Antibody Fv variants against a BrnT family toxin

The target was a BrnT family toxin from Chloroflexota. The site combined several strands with neighbouring helices and a short loop. No binding measurements enter this account; every structure and outcome is a prediction.

Target sequence: MKIEELEWDDQNIEHIAKHEVTPQEVEDVCFGLHISQRVGERRHVLSGQSSAGKYLNVVVERLGGQRFRPITAFEMSDNYKRTYKKRLRGKGGT

Starting antibody: VH: QVQLVQSGAEVKKPGASVKVSCKAFGYTFTDYLIHWVRQAPGQGLEWVGWIMPEVGLTNYAQKFQGRVTMTRDTSISTAYMELSRLRSDDTAVYYCARIRPPFSFNDPFPYWGQGTMVTVSS VL: DIQMTQSPSSVSASVGDRVTIACRASQSIGNSLNWYQQRPGKAPQLLIYAASKLQSGVPSRFSGSGSGTDFTLTINSLQPEDFATYYCQQSSGDRATFGGGTKLEIK

Structure prediction before any mutation:
Amino acid sequence: MKIEELEWDDQNIEHIAKHEVTPQEVEDVCFGLHISQRVGERRHVLSGQSSAGKYLNVVVERLGGQRFRPITAFEMSDNYKRTYKKRLRGKGGT
Amino acid sequence: QVQLVQSGAEVKKPGASVKVSCKAFGYTFTDYLIHWVRQAPGQGLEWVGWIMPEVGLTNYAQKFQGRVTMTRDTSISTAYMELSRLRSDDTAVYYCARIRPPFSFNDPFPYWGQGTMVTVSS
Amino acid sequence: DIQMTQSPSSVSASVGDRVTIACRASQSIGNSLNWYQQRPGKAPQLLIYAASKLQSGVPSRFSGSGSGTDFTLTINSLQPEDFATYYCQQSSGDRATFGGGTKLEIK
């Protein structure tokens, strides 16, 4: 999924910090290689790795065009890491 | 001690709606997904969907798309499942269940509510 | 969605017997397979998770094995309280599915 801009404010920065996730780690996933899944009218789950290799799920809401607001982010469970790796391998990045 | 307490039994006519509640105790409600599972009399378990209480994100089984709505009220640690346009084959016990690890979509369910019987009859 | 096929649908056995219940997934789920026991009129109870890991408080006579698509629950030396219905459930991905169940009845 193409993302051109993320909207940050004190609220969502503080929220992801509770999960020990930084804005940079979210940006690594959103602007890097990821798998995406739509989970509502304007929300998507992006699954990918930070530059340090941390496996993350990032929930974003579309604001318009290719501009998104991060809602929450957290580490993948072991079960979800397997699903993520399978989708990455089986889909060939499609 | 983790506990899920559901609302009482409901009797409904075809075409009506039902809203079942699931109140959580003994843990941080917003950290764990709540799954909904139903069981018709004498039948097996059927997954309905989940809600992520932190942000209200939902995912429904295909069979229930367009008829089920899952919501929550984080101020009272309560999840809800509403099923509309009820039919006689919606007669079932409806369970809420909590996943084992925090912030996971699909993991084992170590904690279950007691179940809510919904009877749909004309 | 991943379909789960459970067999047999019912089995009759005696106290002290060894019983094996099978579960097959329509595609590979790694070890993301869980087993539940349900007694009449009660909510399901988790027995086994991650194919082979025993949930806290579950007796050691219960064991799970398998990976990929084929999984087995084994109950050694059946006790009177083990006569119940057993369900497998896949926890791969973001959606759950259950097997059809296996009813274990006293012979």

Residues are numbered sequentially along each chain, not by an antibody scheme, and antibody residues are labelled heavy or light.

In the starting model, heavy M52, F103 and F105 gathered around target F74. Heavy E54 hydrogen-bonded to target H15 and H19, with heavy V55 and L57 lying against the strands. Heavy D107 and light S32 hydrogen-bonded to target N79, and light N31 to target R82. This design was the first running best, and each mutant was built from the running best of the moment.

The first mutant was heavy F105N + light G93E. Heavy F105, in CDR-H3, rested against target V45, N57 and F74, while light G93, in CDR-L3, only grazed target Y80. The mutant was predicted to bind far more loosely than the running best and was dropped. It could not be placed reliably, so its contacts were unknown. A small polar amide probably could not fill the space left by the phenyl ring, although the new glutamate may also have contributed.

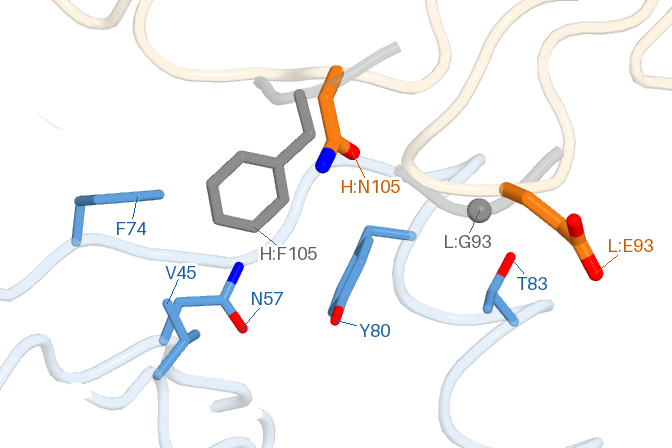
Heavy F105N + light G93E laid onto the earlier pose beside target V45, N57, F74, Y80 and T83, with old side chains gray, new ones orange and target residues blue. Here and below, any dashes link polar atoms that lie close in one sampled model; the discussion ignores those that don't recur across predictions.

Next came heavy L57Y + F103G. Heavy L57, in CDR-H2, touched target R43, and heavy F103, in CDR-H3, lay against target H19 and F74. Relative to the running best, the pair was expected to bind far worse, and it was set aside. No dependable pose emerged. Glycine removes the ring and makes a loop more flexible, either of which could have hurt, but its effect could not be separated from the tyrosine's.

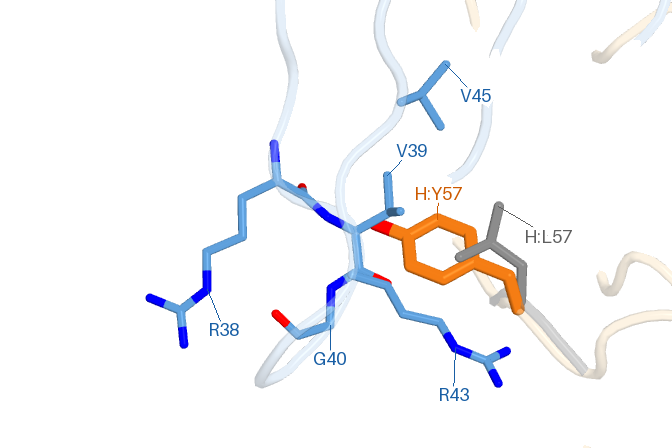
Heavy L57Y laid onto the earlier pose, near target R38, V39, R43 and V45.

Light G30I + R95P changed a CDR-L1 residue and a CDR-L3 residue, neither in lasting contact with the target. When assessed, the mutant outperformed the running best in predicted binding, and both mutations were carried forward. Light I30 now lay against target R82 and K86, whose long aliphatic stems can accommodate a hydrophobic neighbour despite their charged tips. Elsewhere, heavy N106 gained contact with target Y80 and a hydrogen bond to T83, and heavy D107 bonded to target S77. The added packing was a plausible cause, though light P95, still out of contact, might have acted through loop shape.

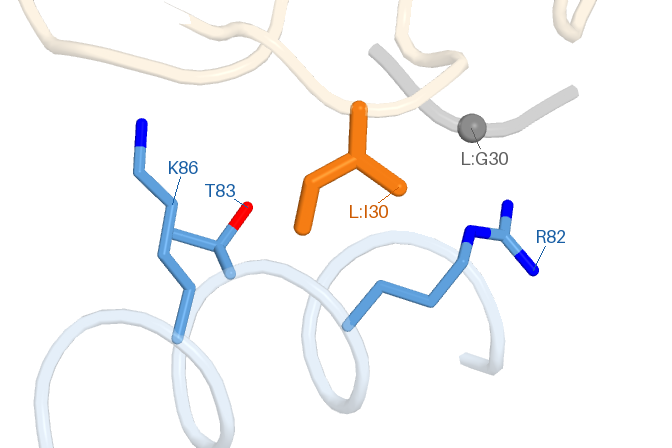
Light G30I with target R82, T83 and K86.

In heavy D107S + light S92V, the old CDR-H3 aspartate hydrogen-bonded to target S77, and the old CDR-L3 serine had a backbone hydrogen bond with target T83. Computed affinity was far lower than for the running best, which stayed in place. The pose shifted, leaving heavy S107 just brushing target N79 and light V92 without a steady partner. Heavy V55 also lost target I71, and heavy N106 lost target Y80 and T83. One or both original residues may therefore have helped to seat the wider interface.

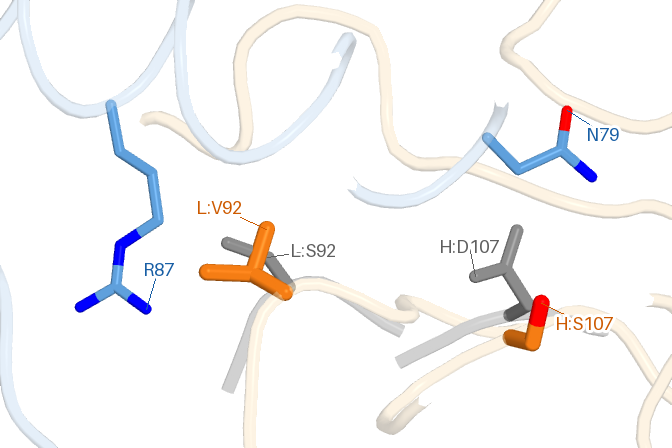
Heavy D107S + light S92V near target N79 and R87, with the old binder laid onto the new pose.

Heavy F105W + N106R enlarged two neighbours in CDR-H3. The phenylalanine contacted target V45, N57 and F74, and the asparagine hydrogen-bonded to target N79, Y80 and T83. In short, the prediction was far worse binding, and neither mutation was kept. The antibody adopted a different pose, with heavy W105 against target R38 and V39 and bonded to the R38 backbone. Heavy R106 sat close to that same arginine's positive charge. The larger side chains probably did not fit the original arrangement.

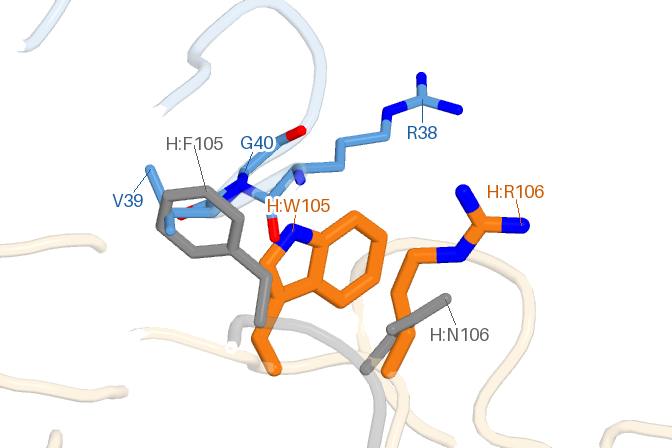
Heavy F105W + N106R near target R38, V39 and G40, with the old binder laid onto the new pose.

Heavy V55I + L57Y altered CDR-H2, where the valine touched target I71 and T72 and the leucine touched target V39, R43 and V59. Once the pair was introduced, the modelled interaction weakened greatly, and the mutant was discarded. In a changed pose, heavy I55 met target H19 and F74, while heavy Y57 hydrogen-bonded to target R43 and leaned on V59 and I71. Extra bulk against the strands may have displaced the loop. New contacts need not be gains when they come with a different pose.

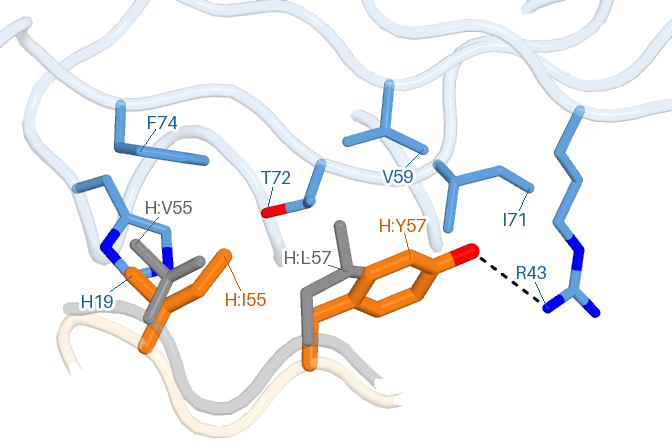
Heavy V55I + L57Y near target H19, R43, V59, I71, T72 and F74, with the old binder laid onto the new pose.

Heavy E54Q + F103R followed. The CDR-H2 glutamate hydrogen-bonded to target H15, H19 and T72, and the phenylalanine covered target H19 and F74. Binding was predicted to be much looser than for the running best, so the pair was dropped. With no trustworthy pose, only general chemistry offered a reason: removing a negative charge and adding a positive one beside two histidines could have spoiled the polar pairing, while the aromatic ring was lost as well.

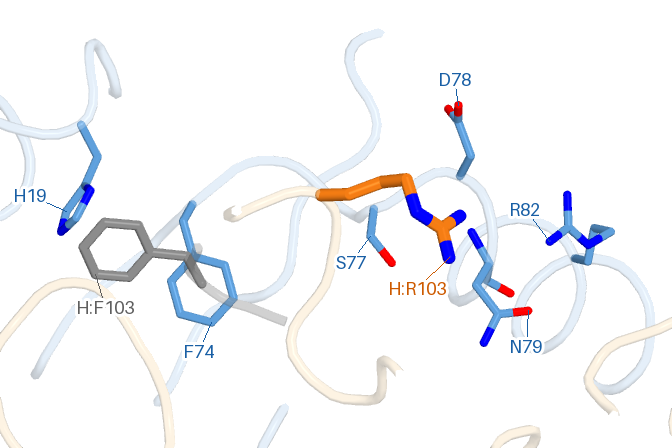
Heavy F103R laid onto the earlier pose, near target H19, F74, S77 and N79.

Heavy V55E + F103I replaced the valine lying on target I71 and T72 and the ring lying on target H19 and F74. Compared with the running best, this mutant was computed to bind far worse and was not retained. Its placement was uncertain. A carboxylate beside target I71 would probably be costly to bury, and isoleucine, although hydrophobic, lacks a flat aromatic face. Either change could have been responsible.

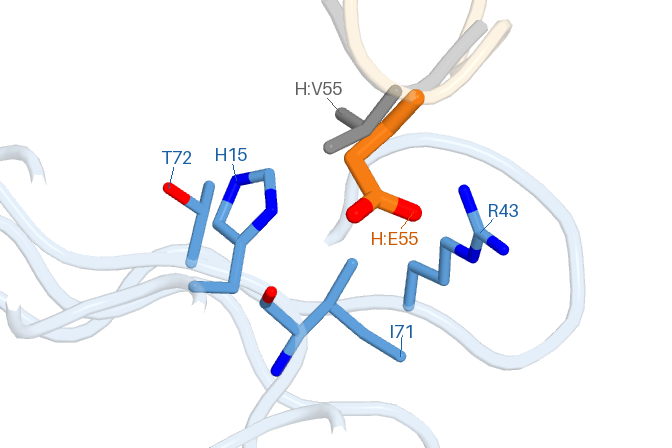
Heavy V55E laid onto the earlier pose, near target H15, R43, I71 and T72.

In heavy S104P + F105Y, the old CDR-H3 serine hydrogen-bonded to target S77, next to the phenylalanine on target V45, N57 and F74. On assessment, the mutant fell far short of the running best in predicted binding and was set aside. The model settled on no reliable pose. Proline removes a hydroxyl and restricts the backbone, while tyrosine adds a hydroxyl where there may have been no room for one.

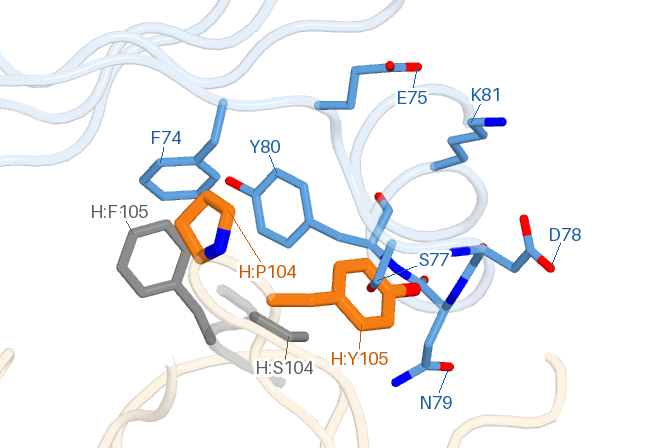
Heavy S104P + F105Y laid onto the earlier pose, near target F74, E75, S77, N79 and Y80.

Heavy M52V + light S32H changed a CDR-H2 methionine touching target F74 and a CDR-L1 serine hydrogen-bonded to target N79. Predicted affinity was much lower than for the running best, which again stood. No new contacts could be assigned with confidence. Valine may have been too short to reach the target ring, or histidine too large for the serine's place.

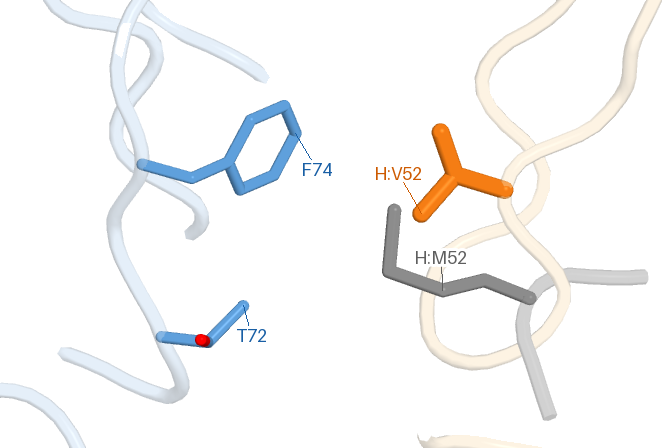
Heavy M52V with target T72 and F74.

Heavy N106S + light I30Y came next. The asparagine engaged target N79, Y80 and T83, and the isoleucine lay along target R82 and K86. Put briefly, worse binding was expected, and the pair was not kept. Heavy S106 only skimmed target N79, and light Y30 retained target K86 but not R82. Light S32 gained a hydrogen bond to target T83, but heavy S104 lost its bond to target S77, and light K53 came near the like charge of target R82. A poorer fit along this helix was the likely cost.

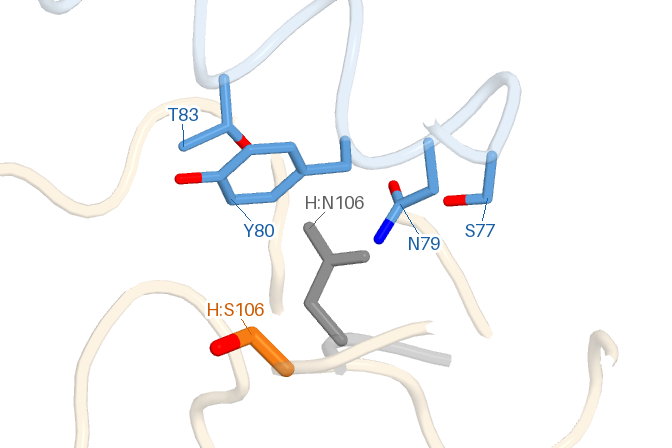
Heavy N106S with target S77, N79, Y80 and T83.

Heavy F103Y + light S91D changed the ring on target H19 and F74 and a CDR-L3 serine that scarcely reached target N79. With both introduced, the modelled interaction remained about as strong, and the running best was left unchanged. Heavy Y103 kept both of the ring's partners. Light D91 hydrogen-bonded to target N79 and light D94 gained packing against target Q37, while heavy N106 lost its bond to target T83. Preserving the aromatic ring probably explained the tolerance, and the new hydrogen bonds brought no evident net benefit.

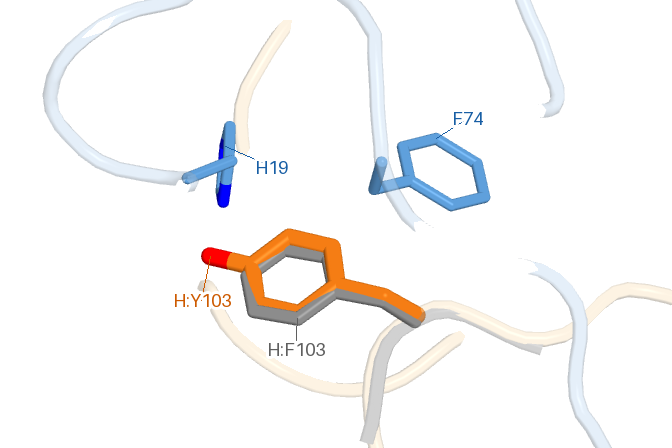
Heavy F103Y with target H19 and F74.

In heavy L33T + light D94L, the old CDR-H1 leucine had no persistent target contact, and the old CDR-L3 aspartate hydrogen-bonded to target Q37. The mutant was predicted to bind more tightly than the running best and took its place. Heavy T33 remained out of contact, and light L94 only grazed target Q37. Heavy D107 gained packing against target N79 and light S91 a backbone hydrogen bond with it, while heavy N106 lost its packing against target Y80 and its bond to T83. These contacts did not clearly explain the gain; the loops may have settled differently.

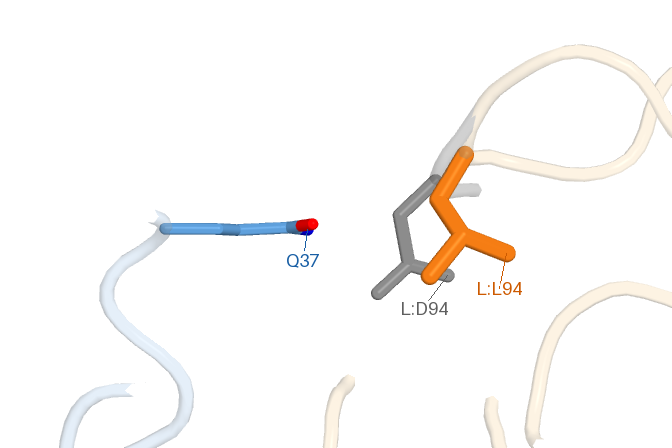
Light D94L with target Q37.

Heavy D107E + light L94R was built on that design. The aspartate bonded to target S77 and rested against N79, and the leucine lightly touched target Q37. Relative to the running best, the pair was predicted to bind worse and was dropped. Heavy E107 held no steady contact, and light R94 merely brushed target R38. Since glutamate kept the charge yet lost the contacts, side-chain length probably mattered at heavy 107, though bringing two arginines together may also have hurt.

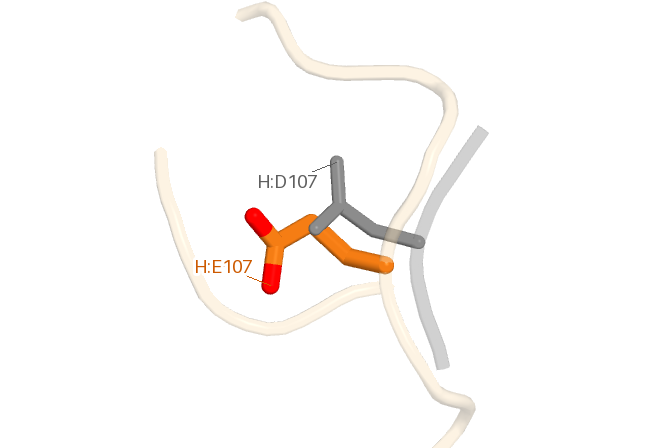
Heavy D107E, with the old binder laid onto the new pose and no target residue close enough to draw.

Light S92Y + P95R changed the serine that had a backbone hydrogen bond with target T83 and returned the non-contacting proline to arginine. When assessed, this mutant surpassed the running best in predicted binding, and both mutations were kept. Light Y92 lay across target T83, K86 and R87, with a backbone hydrogen bond to R87, while light R95 made no lasting contact. Heavy P101, light I30 and light L94 gained packing against target S77, T83 and Q37, respectively, and light S28 lost a backbone bond to target K86. The tyrosine's broad coverage of the helix was a likely contributor, though it was not tested alone.

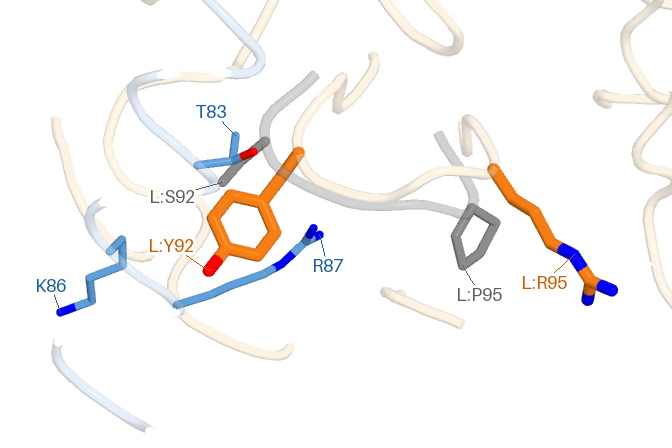
Light S92Y + P95R with target T83, K86 and R87.

That mutant was the best overall. It differed from the start by heavy L33T and light G30I + S92Y + D94L, was predicted to bind far better than the start, and had a confidently modelled interface.

Final antibody: VH: QVQLVQSGAEVKKPGASVKVSCKAFGYTFTDYTIHWVRQAPGQGLEWVGWIMPEVGLTNYAQKFQGRVTMTRDTSISTAYMELSRLRSDDTAVYYCARIRPPFSFNDPFPYWGQGTMVTVSS VL: DIQMTQSPSSVSASVGDRVTIACRASQSIINSLNWYQQRPGKAPQLLIYAASKLQSGVPSRFSGSGSGTDFTLTINSLQPEDFATYYCQQSYGLRATFGGGTKLEIK

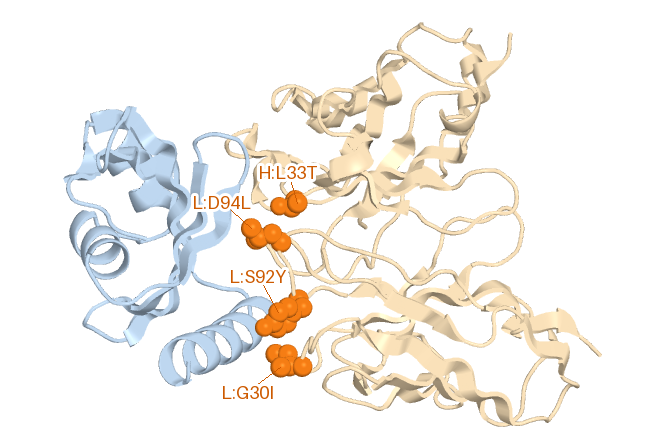
The whole final complex, with the target pale blue, the binder pale orange and side chains that differ from the start as orange spheres.

Because mutations always came in pairs, the preferences at single positions remain inferences. The predictions favored a hydrophobic core around target F74, made of methionine at heavy 52, phenylalanine at heavy 105, and phenylalanine or tyrosine at heavy 103. Beside it, they favored heavy E54 facing target H15 and H19, and the modest aliphatic side chains of heavy V55 and L57 on the strands. Around target S77 and N79, they favored short polar residues: heavy S104, N106 and D107, and light S32.

Room for added packing lay along the target helix from R82 to R87, where the predictions favored isoleucine at light 30 and tyrosine at light 92. Heavy T33 and light L94 were favored together, for unclear reasons. The predictions argued against non-aromatic residues at heavy 103, even close aromatic substitutes at heavy 105, extra bulk or charge against the strands, resizing the short polar contacts, and placing positive charges near the target's arginines.